A binder at this site has to satisfy two kinds of chemistry: exposed backbone that needs hydrogen-bond partners, and hydrophobic side chains that need cover, spread over strands, loops and a helix. The target was a bacterial FecR C-terminal domain-containing protein, and the binder was a nanobody.

Target sequence: MEYISWKDGYMQLNKATLTDVLKKIGRYYNIEFNYDAALNLQDQTCSGKLFLSDNLNDVLESFSKMTFLEYITMNDGVIYIDRPGKL

Starting nanobody: QVQLQESGGGLEQAGDSLRLSCAASGLTISTYGMGWFRQAPGKEREFVAYIDPSGDFTYYTNSVKGRFTISRDNAKNTVYLQMNSLKPEDTAVYYCARKESRYGSGSSRSVVYWGQGTQVTVSS

The two are predicted to dock like this:
């Protein structure tokens, strides 16, 4: 069964799309992500635990470490995501 | 210096299974995320599967979900791709990749180390 659920300090992911994971992070920290549709993140599913903390930078680093993606936070506060070497 | 060597490719029939291996030398893989990509003739290299350093977090492209499984054995410095229920559309050169990341305030930068590739051909 595909789902995302909240547990003590983490999100439990079961075949969740990367787009849904990013939406949940965005809502939790009140941030916006931007990425090219050509990444096809809606067609990629993940399972595991994503630990959340008070520090958004730590969460973004964990997400980047857990994926084949990189990110940059722009001056307007929007976080851009792309493959390594594209940002 | 990191070198990645894929093995296990070959000619298979549709519905068959195949296991690819990617052995790393020169460095351990235990602190790095690892992935598999593939490139079919006339197409760009596409993402297949990723596994984080601990092995607890995996993700897959949708076309292989439920059929392929990525795994790792850090003690053998090796990552695997178990490919079940093969389809002709899986025909490609499969590449192993290691992601090395550095982090700054609000950003990450990553370098990808690619293997040499192993051919998988699936006939109907």
């Amino acid at each position: 069964m595909e789902y995302i659920s909240w547990k003590d300090g983490y999100m439990q992911l079961n075949k969740a799309t990367l787009t849904d994971v990013l939406k949940k992070i965005g809502r939790y920290y009140n941030i916006e992500f931007n990425y090219d549709a050509a990444l096809n993140l809606q067609d990629q599913t993940c399972s595991g635990k994503l630990f959340l903390s008070d520090n958004l930078n730590d969460v973004l680093e964990s997400f980047s470490k857990m994926t084949f993606l990189e990110y940059i936070t722009m001056n307007d506060g929007v976080i851009y995501i792309d493959r390594p070497g594209k940002l | 210096q990191v070198q990645l060597q894929e093995s296990g490719g070959g000619l298979e029939q549709a519905g068959d299974s195949l296991r690819l291996s990617c052995a790393a030398s020169g460095l351990t893989i235990s602190t790095y995320g690892m992935g598999w990509f593939r490139q079919a003739p006339g197409k760009e290299r596409e993402f297949v599967a990723y596994i984080d350093p601990s092995g607890d977090f995996t993700y897959y492209t949708n076309s292989v979900k439920g059929r392929f499984t990525i795994s790792r054995d850090n003690a053998k410095n090796t990552v695997y791709l178990q490919m079940n229920s093969l389809k002709p559309e899986d025909t490609a050169v499969y590449y192993c990749a290691r992601k090395e990341s550095r982090y700054g305030s609000g950003s990450s930068r990553s370098v990808v180390y690619w293997g040499q590739g192993t051919q998988v051909t699936v006939s109907s």

Numbering is sequential along each chain, with no antibody scheme applied. All structures and binding effects here were computed, with each outcome reflecting how a predicted interface was judged, and nothing was measured.

In the starting model, the nanobody's CDR2 and adjacent framework paired with the target's D43 to S47 stretch and covered its M66, T67 and F68. CDR3 ran along target E70 to T73. Each variant was built on, and compared with, the best design so far, called the reference. All substitutions are in the nanobody.

S101V, in CDR3, ranked lower than the start. The serine had no steady target contact, yet with valine the complex could not be placed with confidence. No lost side-chain contact explains this, though an effect on loop shape is possible.

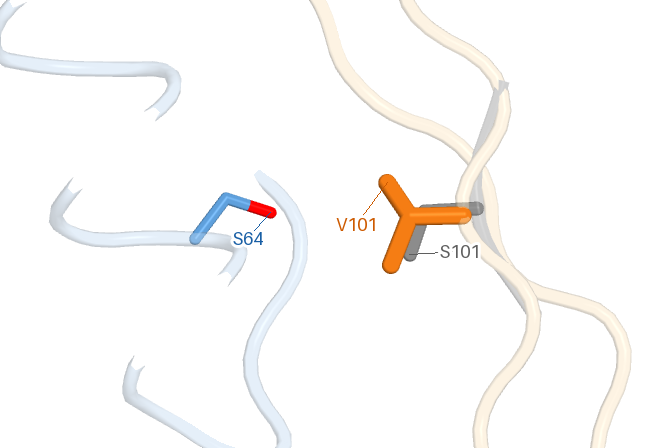
S101V near target S64, with the old side chain in gray, the new one in orange and the target in blue. Each close-up shows one of several predicted models, with close polar atoms joined by dashes; the description keeps to bonds found in a majority of the models.

S110M, also in CDR3, was a predicted loss. The serine had rested against target P84 while its backbone hydrogen-bonded to target E70. Methionine left no reliable binding arrangement, perhaps because a long hydrophobic side chain suited this spot poorly.

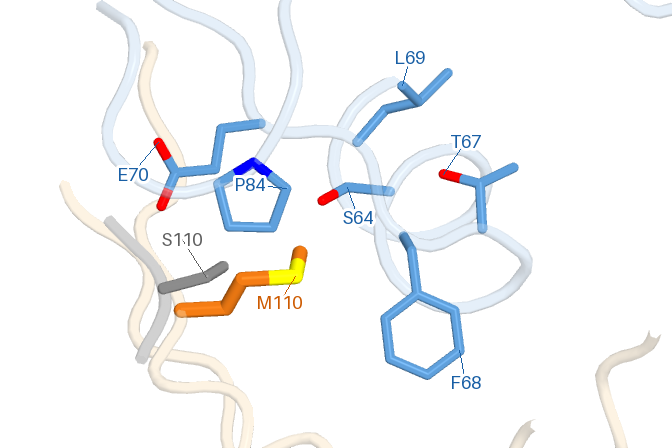
S110M with target S64, T67, F68, L69, E70 and P84.

With T58Y+G104S, the modelled interaction got much stronger, and this became the reference. CDR2 position 58 kept its backbone pairing with target S47, and the tyrosine added packing against that residue. In CDR3, G104 had only grazed target E61, and S104 made no steady contact. Framework N62 gained a hydrogen bond to target T45, while the nanobody's A97 and K99 lost contacts with target F68 and S64, respectively. The tyrosine offers the more visible explanation, but neither substitution was tested alone.

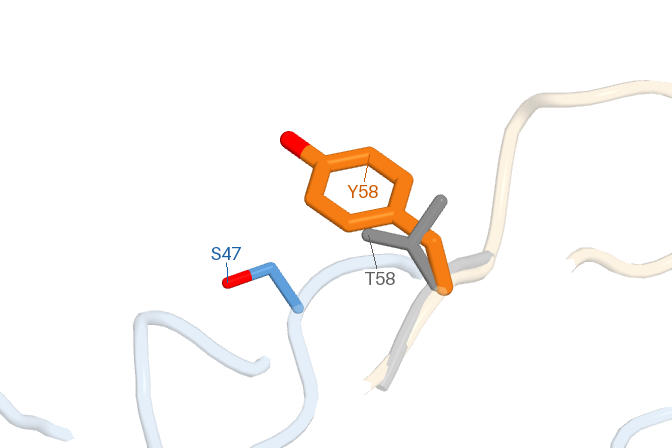
T58Y beside target S47.

Y50L+R109L ranked far lower. In CDR2, Y50 had covered target M66, T67 and F68 and hydrogen-bonded to the T67 backbone, whereas CDR3's R109 only brushed the target. The variant had no dependable docking. Leucine lacks tyrosine's broad ring and hydroxyl, a plausible cause, although R109L may have contributed.

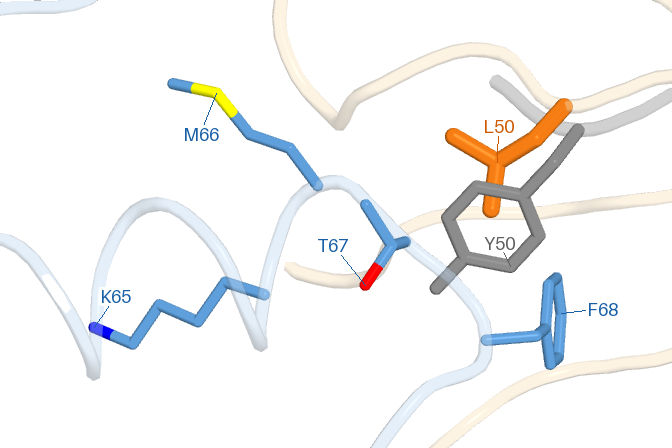
Y50L with target K65, M66, T67 and F68.

G33S, in CDR1, was expected to enhance affinity and was carried forward. Glycine had made no steady contact, while serine hydrogen-bonded to the backbone of target K65. A small hydroxyl apparently reached an available partner in the helix. Nearby, the nanobody's F57 gained packing on target T67, though its Y50 and K99 each gave up a hydrogen bond to target backbone.

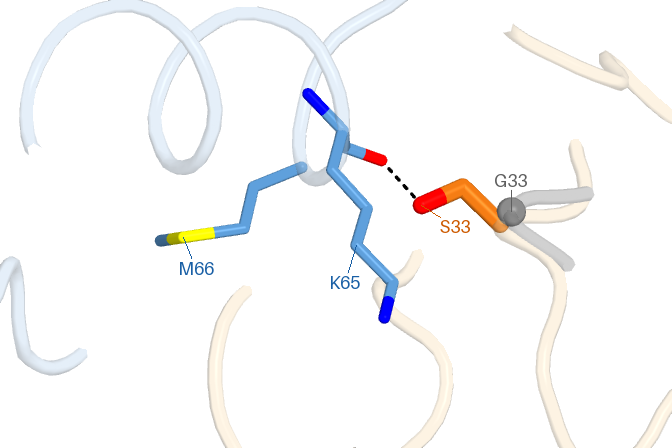
G33S beside target K65 and M66.

Y58M made the modelled interaction much weaker. The backbone pairing with target S47 survived, but the side-chain packing there disappeared, as did the contact between nanobody F57 and target T67. A regained hydrogen bond from nanobody K99 to target L69 did not compensate. This suggests that a flat ring lay against the strand better than a flexible chain could.

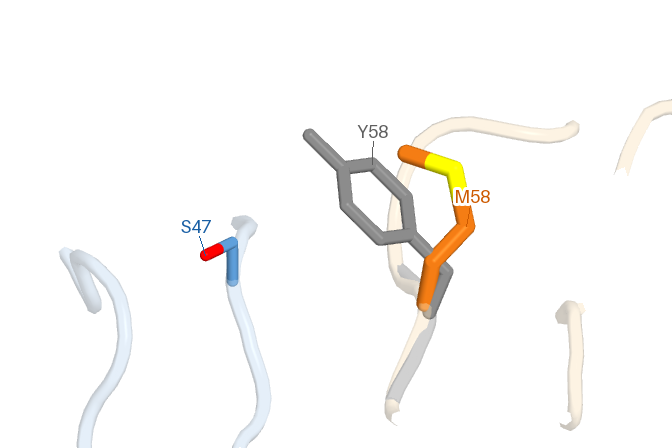
Y58M beside target S47.

S33E+G106T brought a large predicted loss, and the model no longer settled on a convincing complex. S33 had bonded to the backbone of target K65, and G106 in CDR3 had paired with target T73. Glutamate cannot normally donate a hydrogen bond as serine does, and threonine restricts a backbone that glycine leaves flexible. Either could have been responsible.

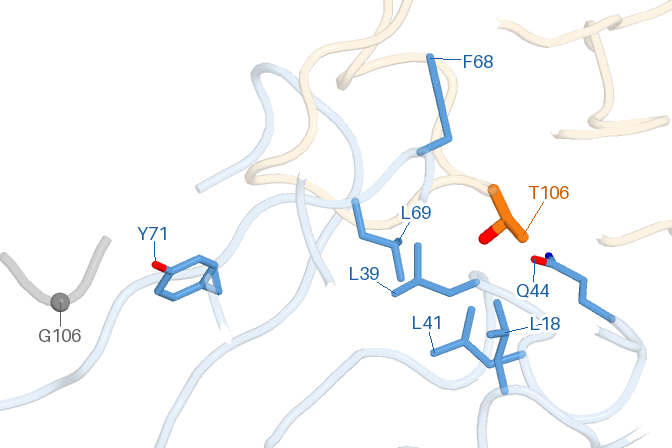
G106T, with the variant laid onto the earlier design's pose, and target L18, L39, L41, Q44, F68, L69 and Y71.

Y50V+K99L was expected to reduce affinity sharply. Y50 had packed across target M66 to F68, while CDR3's K99 had hydrogen-bonded to the backbone of target S64 and T67 and lain against F68 and P84. The pair of substitutions removed both a broad ring and an amine suited to backbone carbonyls. With no trustworthy placement, their effects could not be separated.

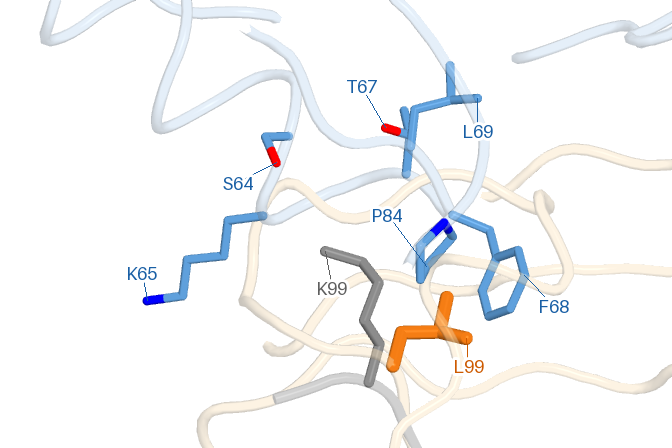
K99L, with the variant superposed on the earlier design's pose, and target S64, K65, T67, F68, L69 and P84.

Y50W+S101V ranked higher and became the reference. Tryptophan kept the packing on target T67 and F68 and hydrogen-bonded to the M66 backbone, as its ring NH allows. V101, like the serine before it, hardly reached the target. The nanobody's S33 and P53 gained packing on target M66 and K65, respectively, and its D56 paired with the backbone of target K49, while its Y103 lost a bond to target K65.

The contacts point toward tryptophan, but it was never tested alone. S101V had been unfavorable in the starting design, so its effect may have depended on the surrounding sequence.

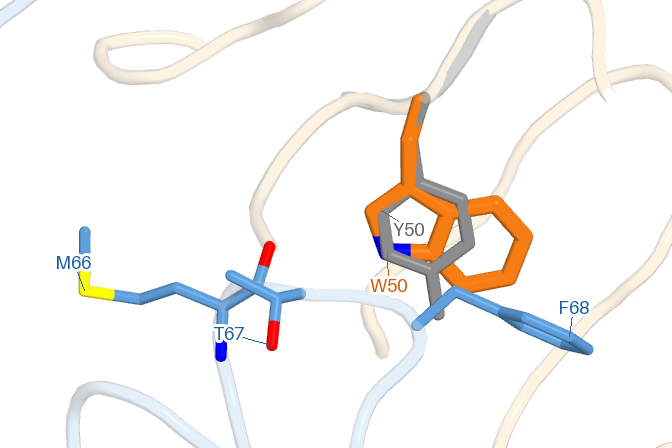
Y50W with target M66, T67 and F68.

Y103F, in CDR3, left the ranking essentially unchanged, and the reference kept its tyrosine. The hydrogen bond to the backbone of target E61 went with the hydroxyl, but phenylalanine still packed on E61 and also reached target K65, which nanobody P53 stopped touching. The hydroxyl therefore looked dispensable while a ring remained.

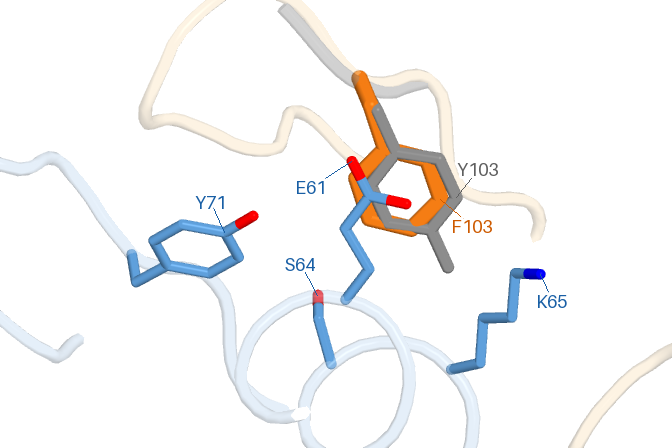
Y103F with target E61, S64, K65 and Y71.

S33T was a large predicted loss. Serine had bonded to the backbone of target K65 and packed on M66, whereas threonine gave no credible docked structure. Since the hydroxyl was retained, the likely problem was the extra methyl branch in a tight space.

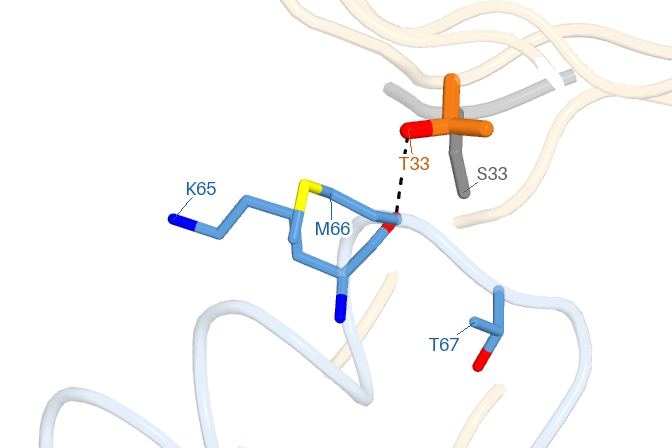
S33T with target K65, M66 and T67.

For D52M+Y103R, the modelled interaction got far weaker. At CDR2 position 52, methionine packed on target M66 just as aspartate had. Arginine lost the tyrosine's contacts with target E61 and formed no steady replacement, despite their opposite charges. The nanobody's S33 and P53 also lost their packing on the helix. This fits a preference for a ring at 103, though D52M may have shared the cost.

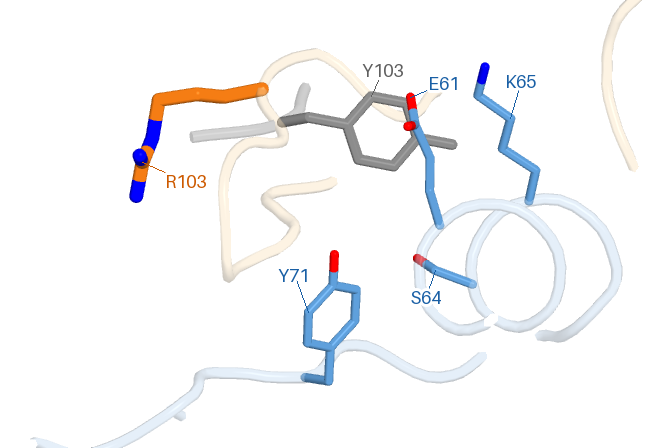
Y103R with target E61, S64, K65 and Y71.

F57I, in CDR2, ranked far below the reference. Phenylalanine had bridged target L13, C46, M66 and T67. Isoleucine kept only M66 of these and instead touched target G48, K49 and L50. The hydrogen bonds from nanobody D56 to target K49 and from N62 to T45 were also lost. Hydrophobicity alone was evidently insufficient, and the ring's shape probably helped seat the strand pairing.

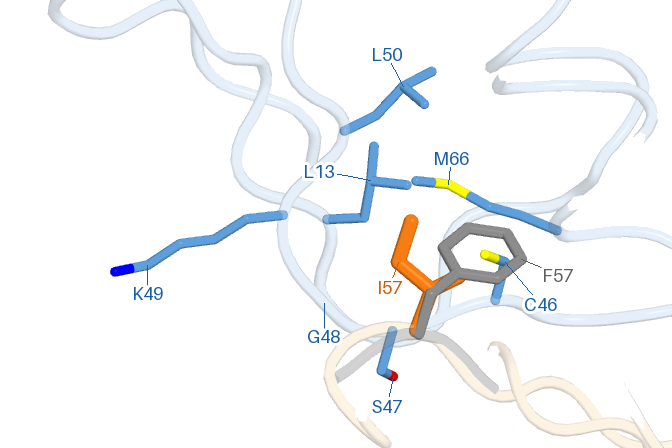
F57I with target L13, C46, S47, G48, K49, L50 and M66.

Y58L+K99D was expected to reduce affinity greatly. The nanobody shifted, so that position 58 paired with and packed on target Q12 instead of S47, and its D56 lost the pairing with target K49. K99 had bonded to the backbone of target S64, T67 and L69, but aspartate made no steady contact. A short, negative side chain is a poor partner for carbonyl oxygens, although the loss of the ring at 58 could also have driven the shift.

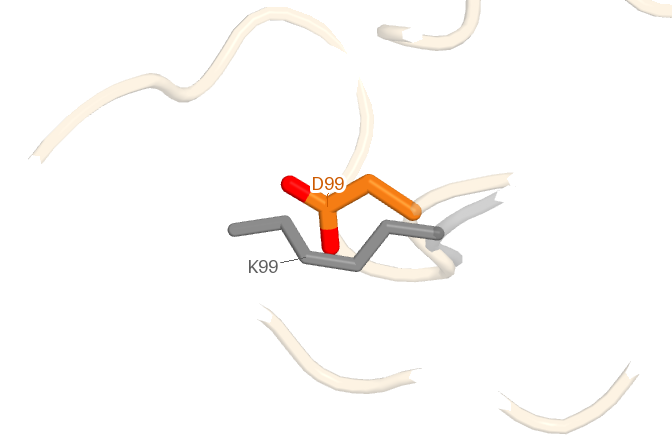
K99D, with the old binder laid onto the new pose and no target residue close enough to be drawn.

F57H+S110G ranked much lower and left the binding geometry uncertain. Histidine put a smaller, polar ring where phenylalanine had met a largely hydrophobic patch of the target. Glycine removed the side chain that lay against target P84 and may have loosened CDR3. Neither can be singled out.

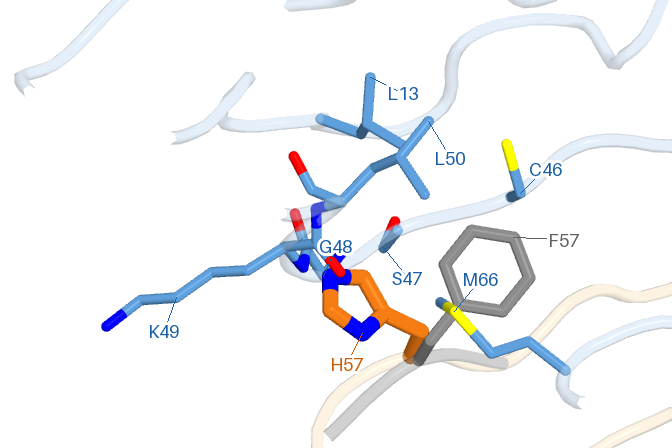
F57H, with the variant overlaid on the earlier design's pose, and target L13, C46, S47, G48, K49, L50 and M66.

S110I gave a large predicted loss. Isoleucine kept the serine's backbone bond to target E70 and widened the packing from P84 alone to include F68, L69 and E70. Despite some other new contacts, the nanobody's S33, D52 and P53 all lost their packing on target K65 or M66. Extra bulk at 110 may have eased the nanobody away from the helix, which would also fit the methionine result.

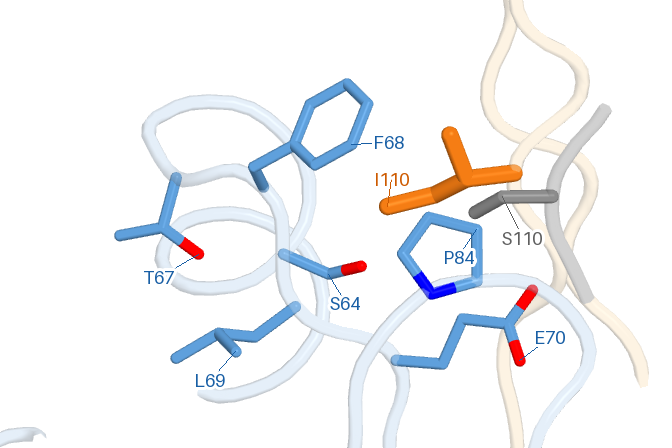
S110I with target S64, T67, F68, L69, E70 and P84.

The best design overall was G33S+Y50W+T58Y+S101V+G104S. It ranked far higher than the start, and its interface was predicted with confidence.

Final nanobody: QVQLQESGGGLEQAGDSLRLSCAASGLTISTYSMGWFRQAPGKEREFVAWIDPSGDFYYYTNSVKGRFTISRDNAKNTVYLQMNSLKPEDTAVYYCARKEVRYSSGSSRSVVYWGQGTQVTVSS

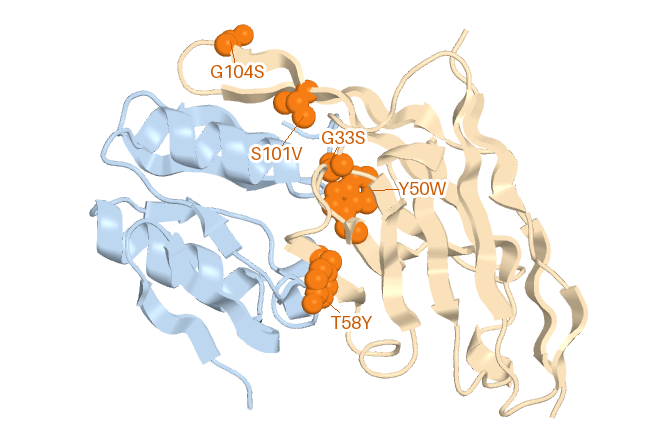
The whole final complex, with the target in pale blue, the nanobody in pale orange and the side chains that differ from the start as orange spheres.

The predictions favored a binder that paired with the target's backbone on two sides: CDR2 and its neighboring framework along D43 to K49, and CDR3 along E70 to T73. Aromatic side chains supplied much of the packing, with nanobody W50 on target T67 and F68, F57 between L13, C46 and M66, and Y58 against S47. At nanobody position 103, either tyrosine or phenylalanine served against target E61. The nanobody's F37, Y59 and V112 also contacted target F68, but were never varied.

The preferred polar residues were a small serine at nanobody position 33, bonding to the backbone of target K65, and a lysine at 99, reaching the backbone of target S64, T67 and L69. Support for the lysine came from its contacts and from paired substitutions only. The clearest things to avoid, according to the predictions, were branching at 33, trading the rings at 57 or 58 for nonaromatic side chains, and replacing serine at 110 with a larger hydrophobic residue, even one that added contacts.